# Side-chain choices for an antibody against an ACT domain-containing protein

The target is an ACT domain-containing protein from Nitrososphaerota, or possibly one domain of it: MSRRRLLVRLSNSYEAVLKLLLFAKQGRISLRELHLKSDDDEISAEMVVEAPPEKVDWFVKKASGSPIVIECRSLE

The starting binder is an antibody Fv: VH: EVQLVESGGGLVQPGGSLKLSCAASGFTISDKYIHWVRQASGKGLEWVGRILSKSVNYATAYAASMRGRLTISRDDSKNTAFLQMNSLKSDDTAMYYCVIEGNFTLSQWGQGTLVTVSS VL: DIVMTQSPLSLSVTPGEPASISCRSSQSLELFPGVDMLEWYLQKPGQSPQPLIYLASSRASGVPDRFSGSGSGTDFTLKIIRVEAEDAGTYYCMQSLQKRHTFGQGTRLEIK

Predicted structure:
């Protein structure tokens, strides 16, 4: 188990946020904090999660493969 | 070979119009954000504007000084973006770069096309 | 618009010595705590610009680890531990916090 911060850029839609959360549920990732900020075009999200590193890597790949996720990366 | 090639630059009189093209090869632009950045000879970089992807409704934004005179558009089926410039002034003389945003940066730059606005 | 101010505007460095370039913004670039929307670019002579740093401190792909970015809020620094001849060019900071991105005026690095 490790605590990780993720920075995610999404389309500005409810569907994008819901799909992001569904990916976290699929990976059984423990979501500790979720911070969202939007402009007219995009939503920026900070996720603080606790999960094994391999599950975090899976989540980043899963999110990055979705057309509603513009960018996803783990912060250091 | 991944490339961005700008074209359509040249000499134009003040008050004139010009349409620049940015053709991508070796990758598709449909999910990419496209920016235009310019640089006058011997000067620094100036962000001009950008167009987002279909997933964010092709939203555009422009530098404050450029609003009303520029239109950025794209044709994903031709893998090409465009910068329409109107009411050109002499201080619009610059090299114009087409740029792809990726990995939280302006990651892929073209070689630029020169626009000269002079009588 | 956010104004980006670099210093110095020019510096000359002997190969193997360090270099440091400052960038200040007219308002905070913080998106989230510890996340600053500040990037660094290098334009080598006769070339298009290339990315060096994003999120204030993260190196772009292929950038040597002698380059490092630091800072937060309104004050940011790019450091080169040991300058090499290939590092010559003009360095720009840019903010991407707002839709309308703005560059600093550039810092020209010459190699002695």
């Amino acid at each position: 188990m490790s605590r990780r911060r993720l920075l995610v850029r999404l389309s500005n839609s409810y569907e994008a946020v819901l799909k992001l959360l569904l990916f976290a549920k699929q990976g059984r990732i423990s979501l500790r904090e979720l911070h969202l900020k939007s402009d007219d075009d995009e939503i920026s999200a900070e996720m603080v999660v606790e999960a094994p590193p391999e599950k975090v890597d899976w989540f980043v790949k899963k999110a990055s493969g979705s057309p509603i996720v513009i960018e996803c990366r783990s912060l250091e | 070979e991944v490339q961005l090639v700008e074209s359509g630059g040249g000499l134009v009189q003040p008050g004139g119009s010009l349409k620049l093209s940015c053709a991508a090869s070796g990758f598709t632009i449909s999910d990419k954000y496209i920016h235009w950045v310019r640089q006058a000879s011997g000067k620094g970089l100036e962000w001009v504007g950008r167009i987002l992807s279909k997933s964010v409704n092709y939203a555009t934004a422009y530098a404050a000084s450029m609003r009303g005179r520029l239109t950025i558009s794209r044709d994903d089926s031709k893998n090409t973006a465009f910068l329409q410039m109107n009411s050109l002034k002499s201080d619009d003389t610059a090299m114009y770069y087409c740029v792809i945003e990726g990995n939280f940066t302006l990651s892929q730059w073209g070689q630029g096309t020169l626009v000269t606005v002079s009588s | 618009d956010i104004v980006m101010t670099q210093s110095p505007l020019s510096l000359s460095v002997t190969p193997g010595e360090p270099a440091s370039i400052s960038c200040r913004s007219s308002q905070s670039l913080e998106l989230f705590p510890g996340v600053d929307m500040l990037e660094w670019y290098l334009q080598k002579p006769g070339q298009s610009p290339q990315p060096l740093i994003y999120l204030a401190s993260s190196r772009a792909s292929g950038v040597p680890d002698r380059f490092s970015g630091s800072g937060s809020g309104t004050d940011f620094t790019l450091k080169i531990i040991r300058v090499e001849a290939e590092d010559a060019g003009t360095y720009y900071c840019m903010q991407s916090l707002q839709k309308r991105h703005t560059f600093g005026q550039g810092t020209r690095l010459e190699i002695k």

The prefixes H: and L: mark the binder's heavy and light chains, and residues without a prefix belong to the target. Numbering runs sequentially along each chain.

The site is a face of β-strands with adjoining loops. Hydrophobic L7 lies among charged residues such as R9, K37, E71 and R73, while D39 to E42 form an acidic loop.

Structures and outcomes alike are computed rather than measured, with each replacement's effect inferred from how the predicted interface is rated. Every mutant is made from, and compared with, the baseline, the best design so far.

## Mutant 1

L:L31 touches S44 and makes a backbone hydrogen bond to K37, while framework residue L:Y54 lies against R73 and hydrogen-bonds to it. What do L:L31->F and L:Y54->P do together?

Result: The pair is predicted to be neutral, and the baseline stays. The phenylalanine adds packing on K37. The proline nearly loses R73, which H:N103 now engages, and the H:V56 contact with S11 and the L:K99 salt bridge to D40 disappear. Gains and losses may cancel.

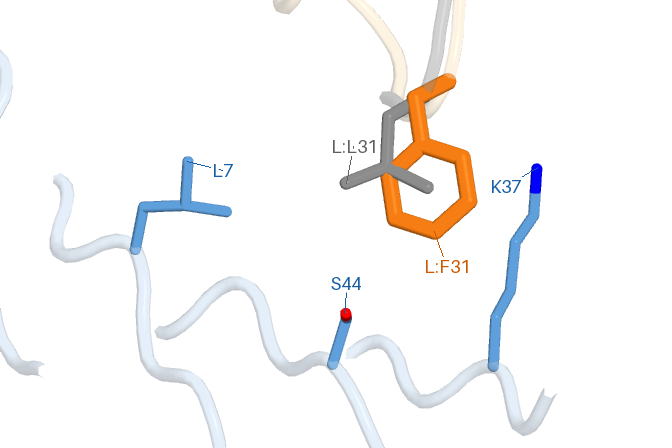
L:L31->F, with the old side chain gray, the new one orange, and target residues L7, K37 and S44 blue. The close-ups each come from a single predicted structure, whose polar contacts are dashed; the description keeps to bonds found in a majority of the models.

## Mutant 2

L:P33 makes a backbone hydrogen bond to R5, and L:K99 touches D39 and forms salt bridges with D40 and D41. How do L:P33->Y and L:K99->N fare?

Result: This mutant ranks lower. The tyrosine keeps the backbone bond, but the asparagine only grazes the acidic loop, and H:R50 loses its salt bridge to D41. Lost charge pairing is a likely cause, though neither replacement is tested alone.

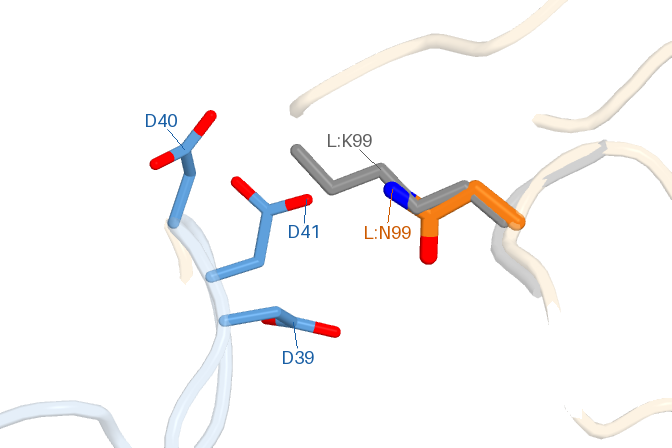
L:K99->N beside D39, D40 and D41.

## Mutant 3

With L:Y54 hydrogen-bonded to R73 and L:K99 paired with the acidic loop, what follows from L:Y54->W and L:K99->I?

Result: The combination is predicted to be deleterious. Tryptophan rests on R73 and isoleucine on D39, but the hydrogen bond and salt bridges vanish, as does the H:A59 contact with D41. Packing seems a poor substitute for these polar interactions.

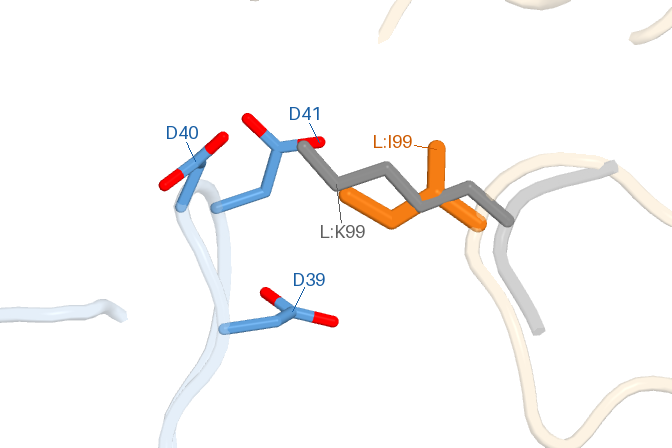
L:K99->I with D39, D40 and D41.

## Mutant 4

L:F32, in CDR-L1, nestles against L7, H35, K37, S44, A45 and E46. What is the effect of L:F32->E?

Result: It ranks far lower, and the binder can no longer be placed on the target with confidence. Plausibly, glutamate gives up the ring's broad packing and brings a negative charge near E46.

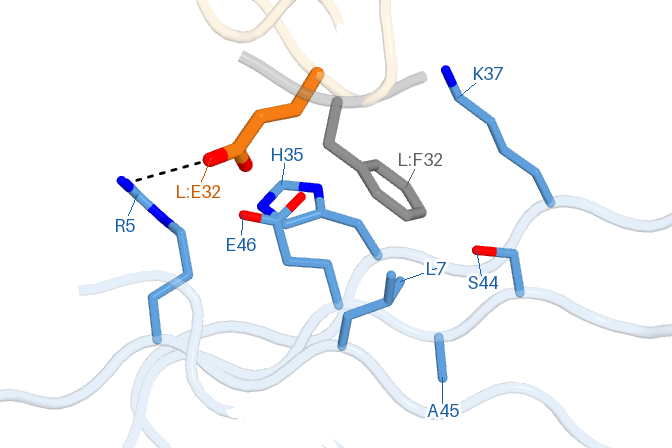
L:F32->E with L7, H35, K37, S44 and E46.

## Mutant 5

H:S53 has no stable target contact, whereas H:F104 in CDR-H3 lies across L7, R9, E71 and R73. How do H:S53->P and H:F104->E compare with the baseline?

Result: They rank lower. The glutamate forms a salt bridge with R73 and a backbone hydrogen bond to E71, while H:N103 loses its own bond to E71. It also leaves L7 and R9 and sits near the like charge of E71. These costs probably outweigh the gains, although the proline, still off the target, could contribute.

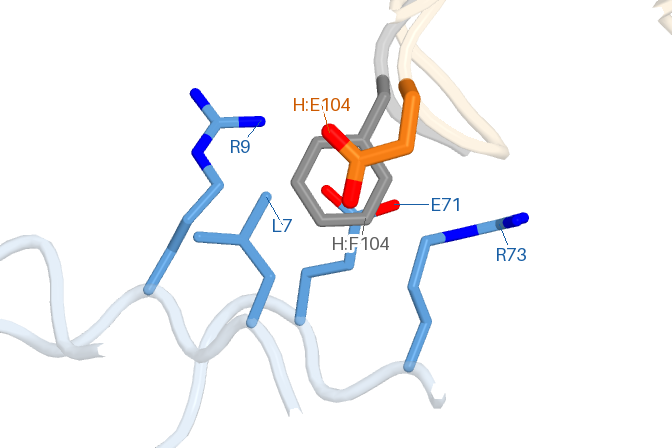
H:F104->E among L7, R9, E71 and R73.

## Mutant 6

L:G34 in CDR-L1 only brushes R5. What does L:G34->P do?

Result: The replacement is predicted to be deleterious. Proline skims R5 and E46, and L:F32 gains contact with L36. These contacts do not explain the drop; the loop may need glycine's backbone freedom.

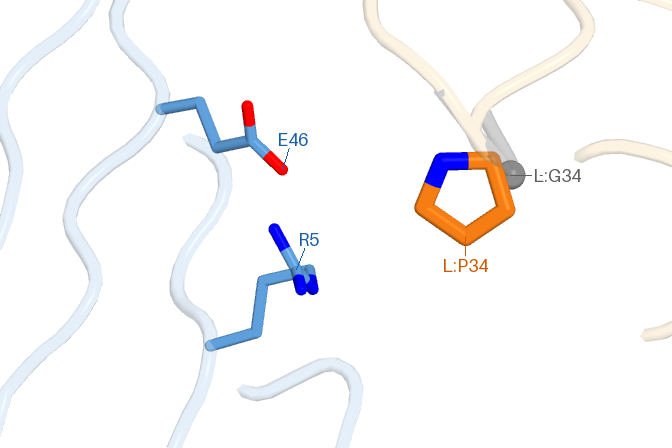
L:G34->P near R5 and E46.

## Mutant 7

L:L31 contacts K37 and S44, next to the patch around L7 and A45 that L:F32 covers. What happens with L:L31->F and L:F32->N?

Result: The mutant ranks lower. The binder docks differently, with L:F31 on L7, R9, S44 and A45, while L:N32 touches H35 and E46 and hydrogen-bonds to the H35 backbone. A ring at the neighboring position apparently cannot stand in for L:F32.

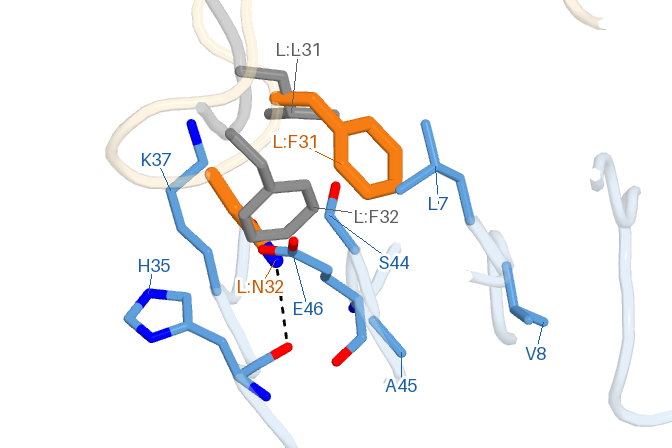
L:F32->N and L:L31->F with L7, H35, K37, S44, A45 and E46.

## Mutant 8

H:D31 in CDR-H1 makes no lasting contact with the target. How does H:D31->R fare?

Result: It ranks higher and becomes the baseline. Arginine hydrogen-bonds to the backbone of S64 and S66, where a helix ends. Its length and donor groups likely suit exposed carbonyl oxygens, to which a short, negative aspartate has nothing to donate.

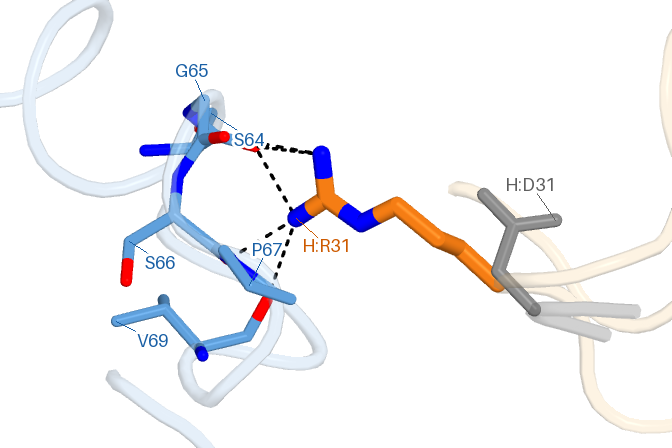
H:D31->R with S64, G65, S66, P67 and V69.

## Mutant 9

L:V35 rests on L7, and L:Y54 hydrogen-bonds to R73. What comes of L:V35->Y and L:Y54->F?

Result: Together they are predicted to be deleterious. L:Y35 trades L7 for R5, E46 and L75, hydrogen-bonding to R5 as L:P33 loses its bond there. L:F54 keeps only packing on R73, and L:L55 gains L75. The new contacts may not repay those lost, but the blame cannot be divided.

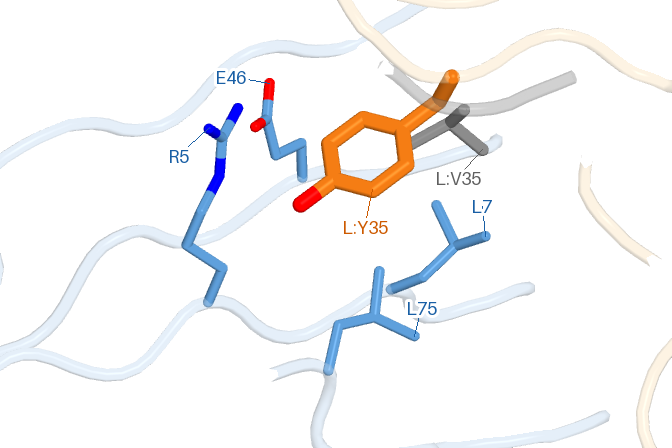
L:V35->Y among R5, L7, E46 and L75.

## Mutant 10

L:F32 covers L7, H35, K37 and S44 to E46. What does adding a hydroxyl through L:F32->Y do?

Result: The mutant ranks lower. Tyrosine keeps the packing and adds hydrogen bonds to the backbone of H35, K37 and S44, so contacts alone give no explanation. Burying the hydroxyl may cost more than those bonds return, consistent with the other polar replacements here.

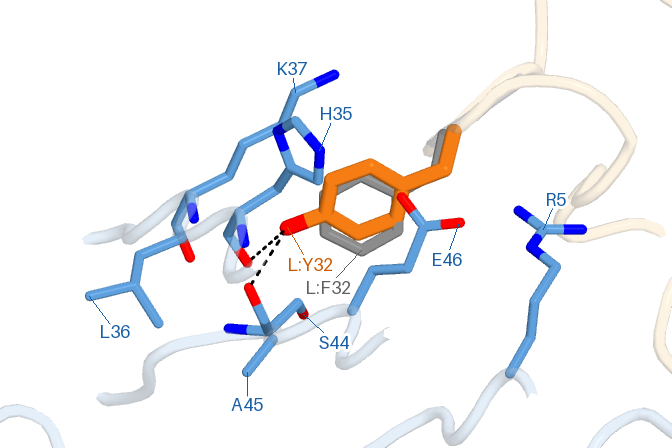
L:F32->Y with H35, K37, S44, A45 and E46.

## Mutant 11

H:R31 bonds to the backbone of S64 and S66, and L:L31 contacts K37 and S44. Where do H:R31->T and L:L31->Y place the design?

Result: It ranks lower than the baseline. Tyrosine adds packing on K37 and a hydrogen bond to S44, but threonine has no firm hold on the target, and H:S55 loses a bond to the P67 backbone. Given mutant 8, losing arginine probably matters, though tyrosine may also hurt.

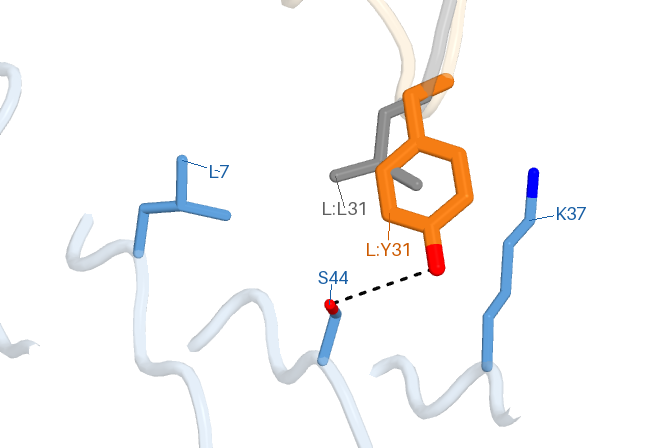
L:L31->Y beside L7, K37 and S44.

## Mutant 12

H:V56 in CDR-H2 touches S11, and H:F104 spans L7, R9, E71 and R73. What is the effect of H:V56->N with H:F104->W?

Result: The pair is predicted to be beneficial, and both enter the baseline. Asparagine stays on S11 and hydrogen-bonds to the D41 backbone. Tryptophan retains the old packing, extends to C72 and makes a backbone hydrogen bond to E71. The larger ring may cover the strands better, but either replacement could supply the gain.

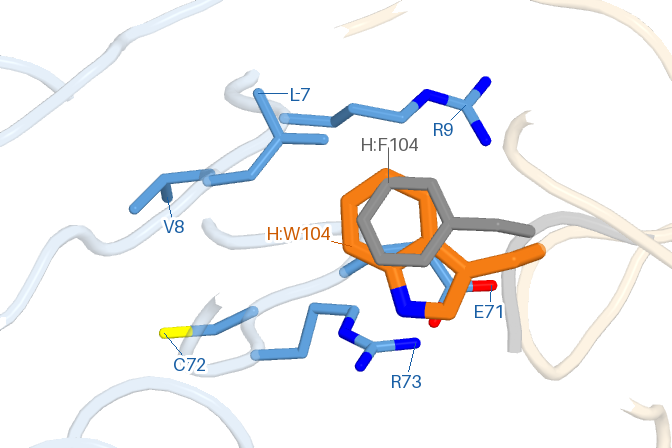
H:F104->W with L7, V8, R9, E71, C72 and R73.

## Mutant 13

H:A59 in CDR-H2 sits against D41. How does H:A59->V fare?

Result: It ranks about level and is not kept. Valine makes only glancing contact with D41, suggesting that this packing contributes little.

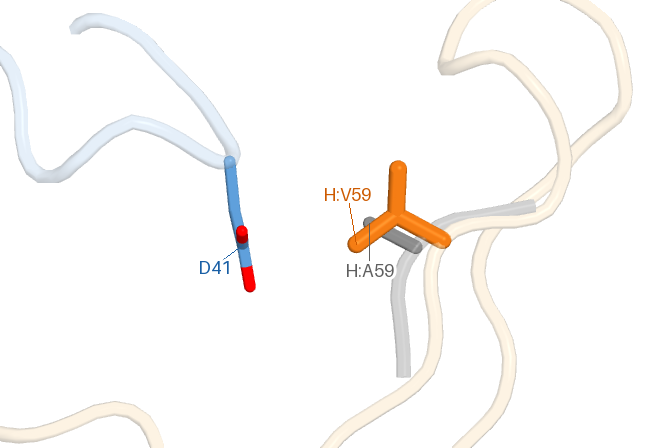
H:A59->V next to D41.

## Mutant 14

H:L52 leans on D41, and L:L31 contacts K37 and S44. What do H:L52->I and L:L31->F do?

Result: This combination ranks lower. Isoleucine still touches D41 and phenylalanine adds packing on K37, but L:V35 comes away from L7. The ring may disturb how CDR-L1 sits, although the isoleucine's share is unknown.

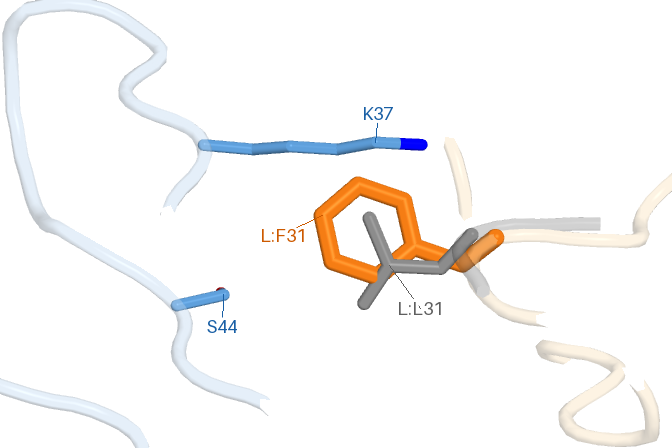
L:L31->F beside K37 and S44.

## Mutant 15

L:L31 has its backbone bond to K37 and its packing on S44. What does L:L31->F do alone?

Result: It is predicted to be strongly deleterious. The ring again adds packing on K37, but L:V35 loses L7, H:N56 loses its packing on S11, and H:W104 loses its backbone bond to E71. The bulk may shift the wider interface. Any such cost seems to depend on context, since mutant 1 is neutral and mutants 7 and 14 fall less.

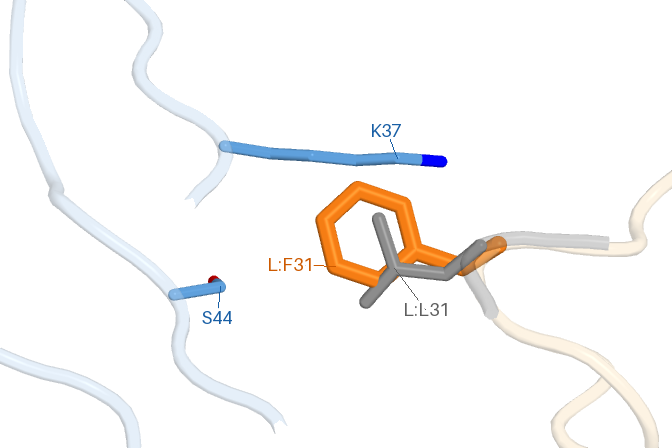
L:L31->F with K37 and S44.

## Mutant 16

L:S58 in CDR-L2 hydrogen-bonds to R73. What follows from L:S58->I?

Result: The replacement is predicted to be neutral, leaving the baseline unchanged. Isoleucine exchanges the hydrogen bond for packing against R73, apparently an even trade.

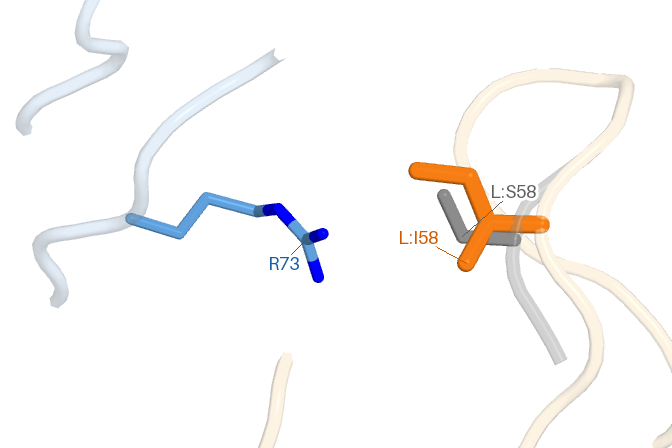
L:S58->I next to R73.

## Mutant 17

H:S55 in CDR-H2 hydrogen-bonds to S11, and H:E101 in CDR-H3 forms a salt bridge with R9. How do H:S55->F and H:E101->D fare?

Result: The mutant ranks higher, and both replacements are kept. Phenylalanine settles on P67 and I68, while aspartate preserves the salt bridge. H:Y33 gains packing on R9 and H:W104 on V8, though the hydrogen bonds from H:N56 to D41 and H:W104 to E71 go. Covering a hydrophobic loop patch may help, as may a shorter link to R9; their effects are not separated.

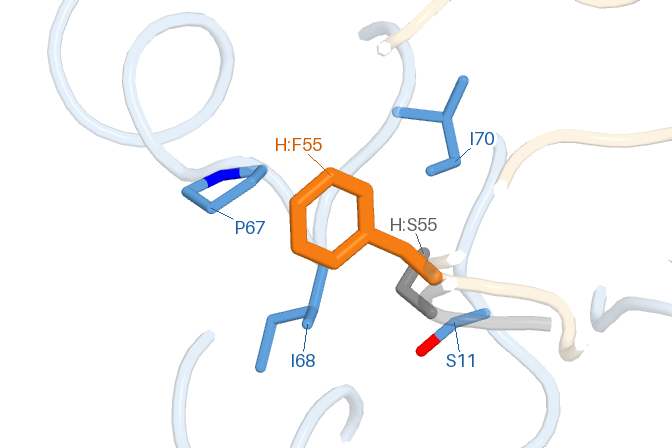
H:S55->F with S11, P67, I68 and I70.

## What the target wants from a binder

Mutant 17 is the best design overall. It carries H:D31->R, H:S55->F, H:V56->N, H:E101->D and H:F104->W with the original light chain, ranks far higher than the start, and has a confidently predicted interface.

Its sequence is: VH: EVQLVESGGGLVQPGGSLKLSCAASGFTISRKYIHWVRQASGKGLEWVGRILSKFNNYATAYAASMRGRLTISRDDSKNTAFLQMNSLKSDDTAMYYCVIDGNWTLSQWGQGTLVTVSS VL: DIVMTQSPLSLSVTPGEPASISCRSSQSLELFPGVDMLEWYLQKPGQSPQPLIYLASSRASGVPDRFSGSGSGTDFTLKIIRVEAEDAGTYYCMQSLQKRHTFGQGTRLEIK

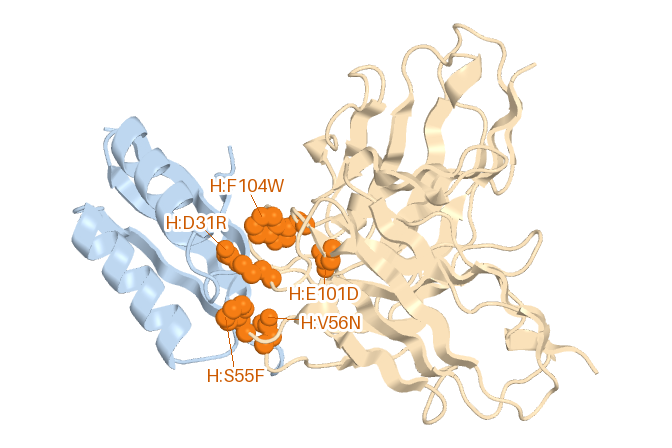
The whole final complex, with the target pale blue, the binder pale orange and side chains that differ from the start as orange spheres.

The predictions favor aromatic rings on the strand face around L7: phenylalanine at L:32 and a large ring at H:104, supported by the hydrophobic L:V35 and L:L55. Around them, they favor complementary charges, with L:K99 and H:R50 facing the acidic loop and an acid at H:101 facing R9. H:Y33 links R9, E42 and I70, although it is never varied.

At the edge of the site, they favor arginine at H:31 to reach the backbone of S64 and S66, the only gain traced to a single replacement. Phenylalanine at H:55 against P67 and I68 is favored as part of a pair, as are H:N56, H:D101 and H:W104. Positions H:59 and L:58 tolerate the branched hydrophobic residues tried.

The predictions argue against polar or charged side chains at L:32, proline at L:34 and, in most settings, a ring at L:31. Paired replacements also caution against an acid at H:104, tyrosine at L:35 or an uncharged residue at L:99. Extra contacts do not by themselves improve predicted binding, so each should be weighed against what it buries and what it displaces.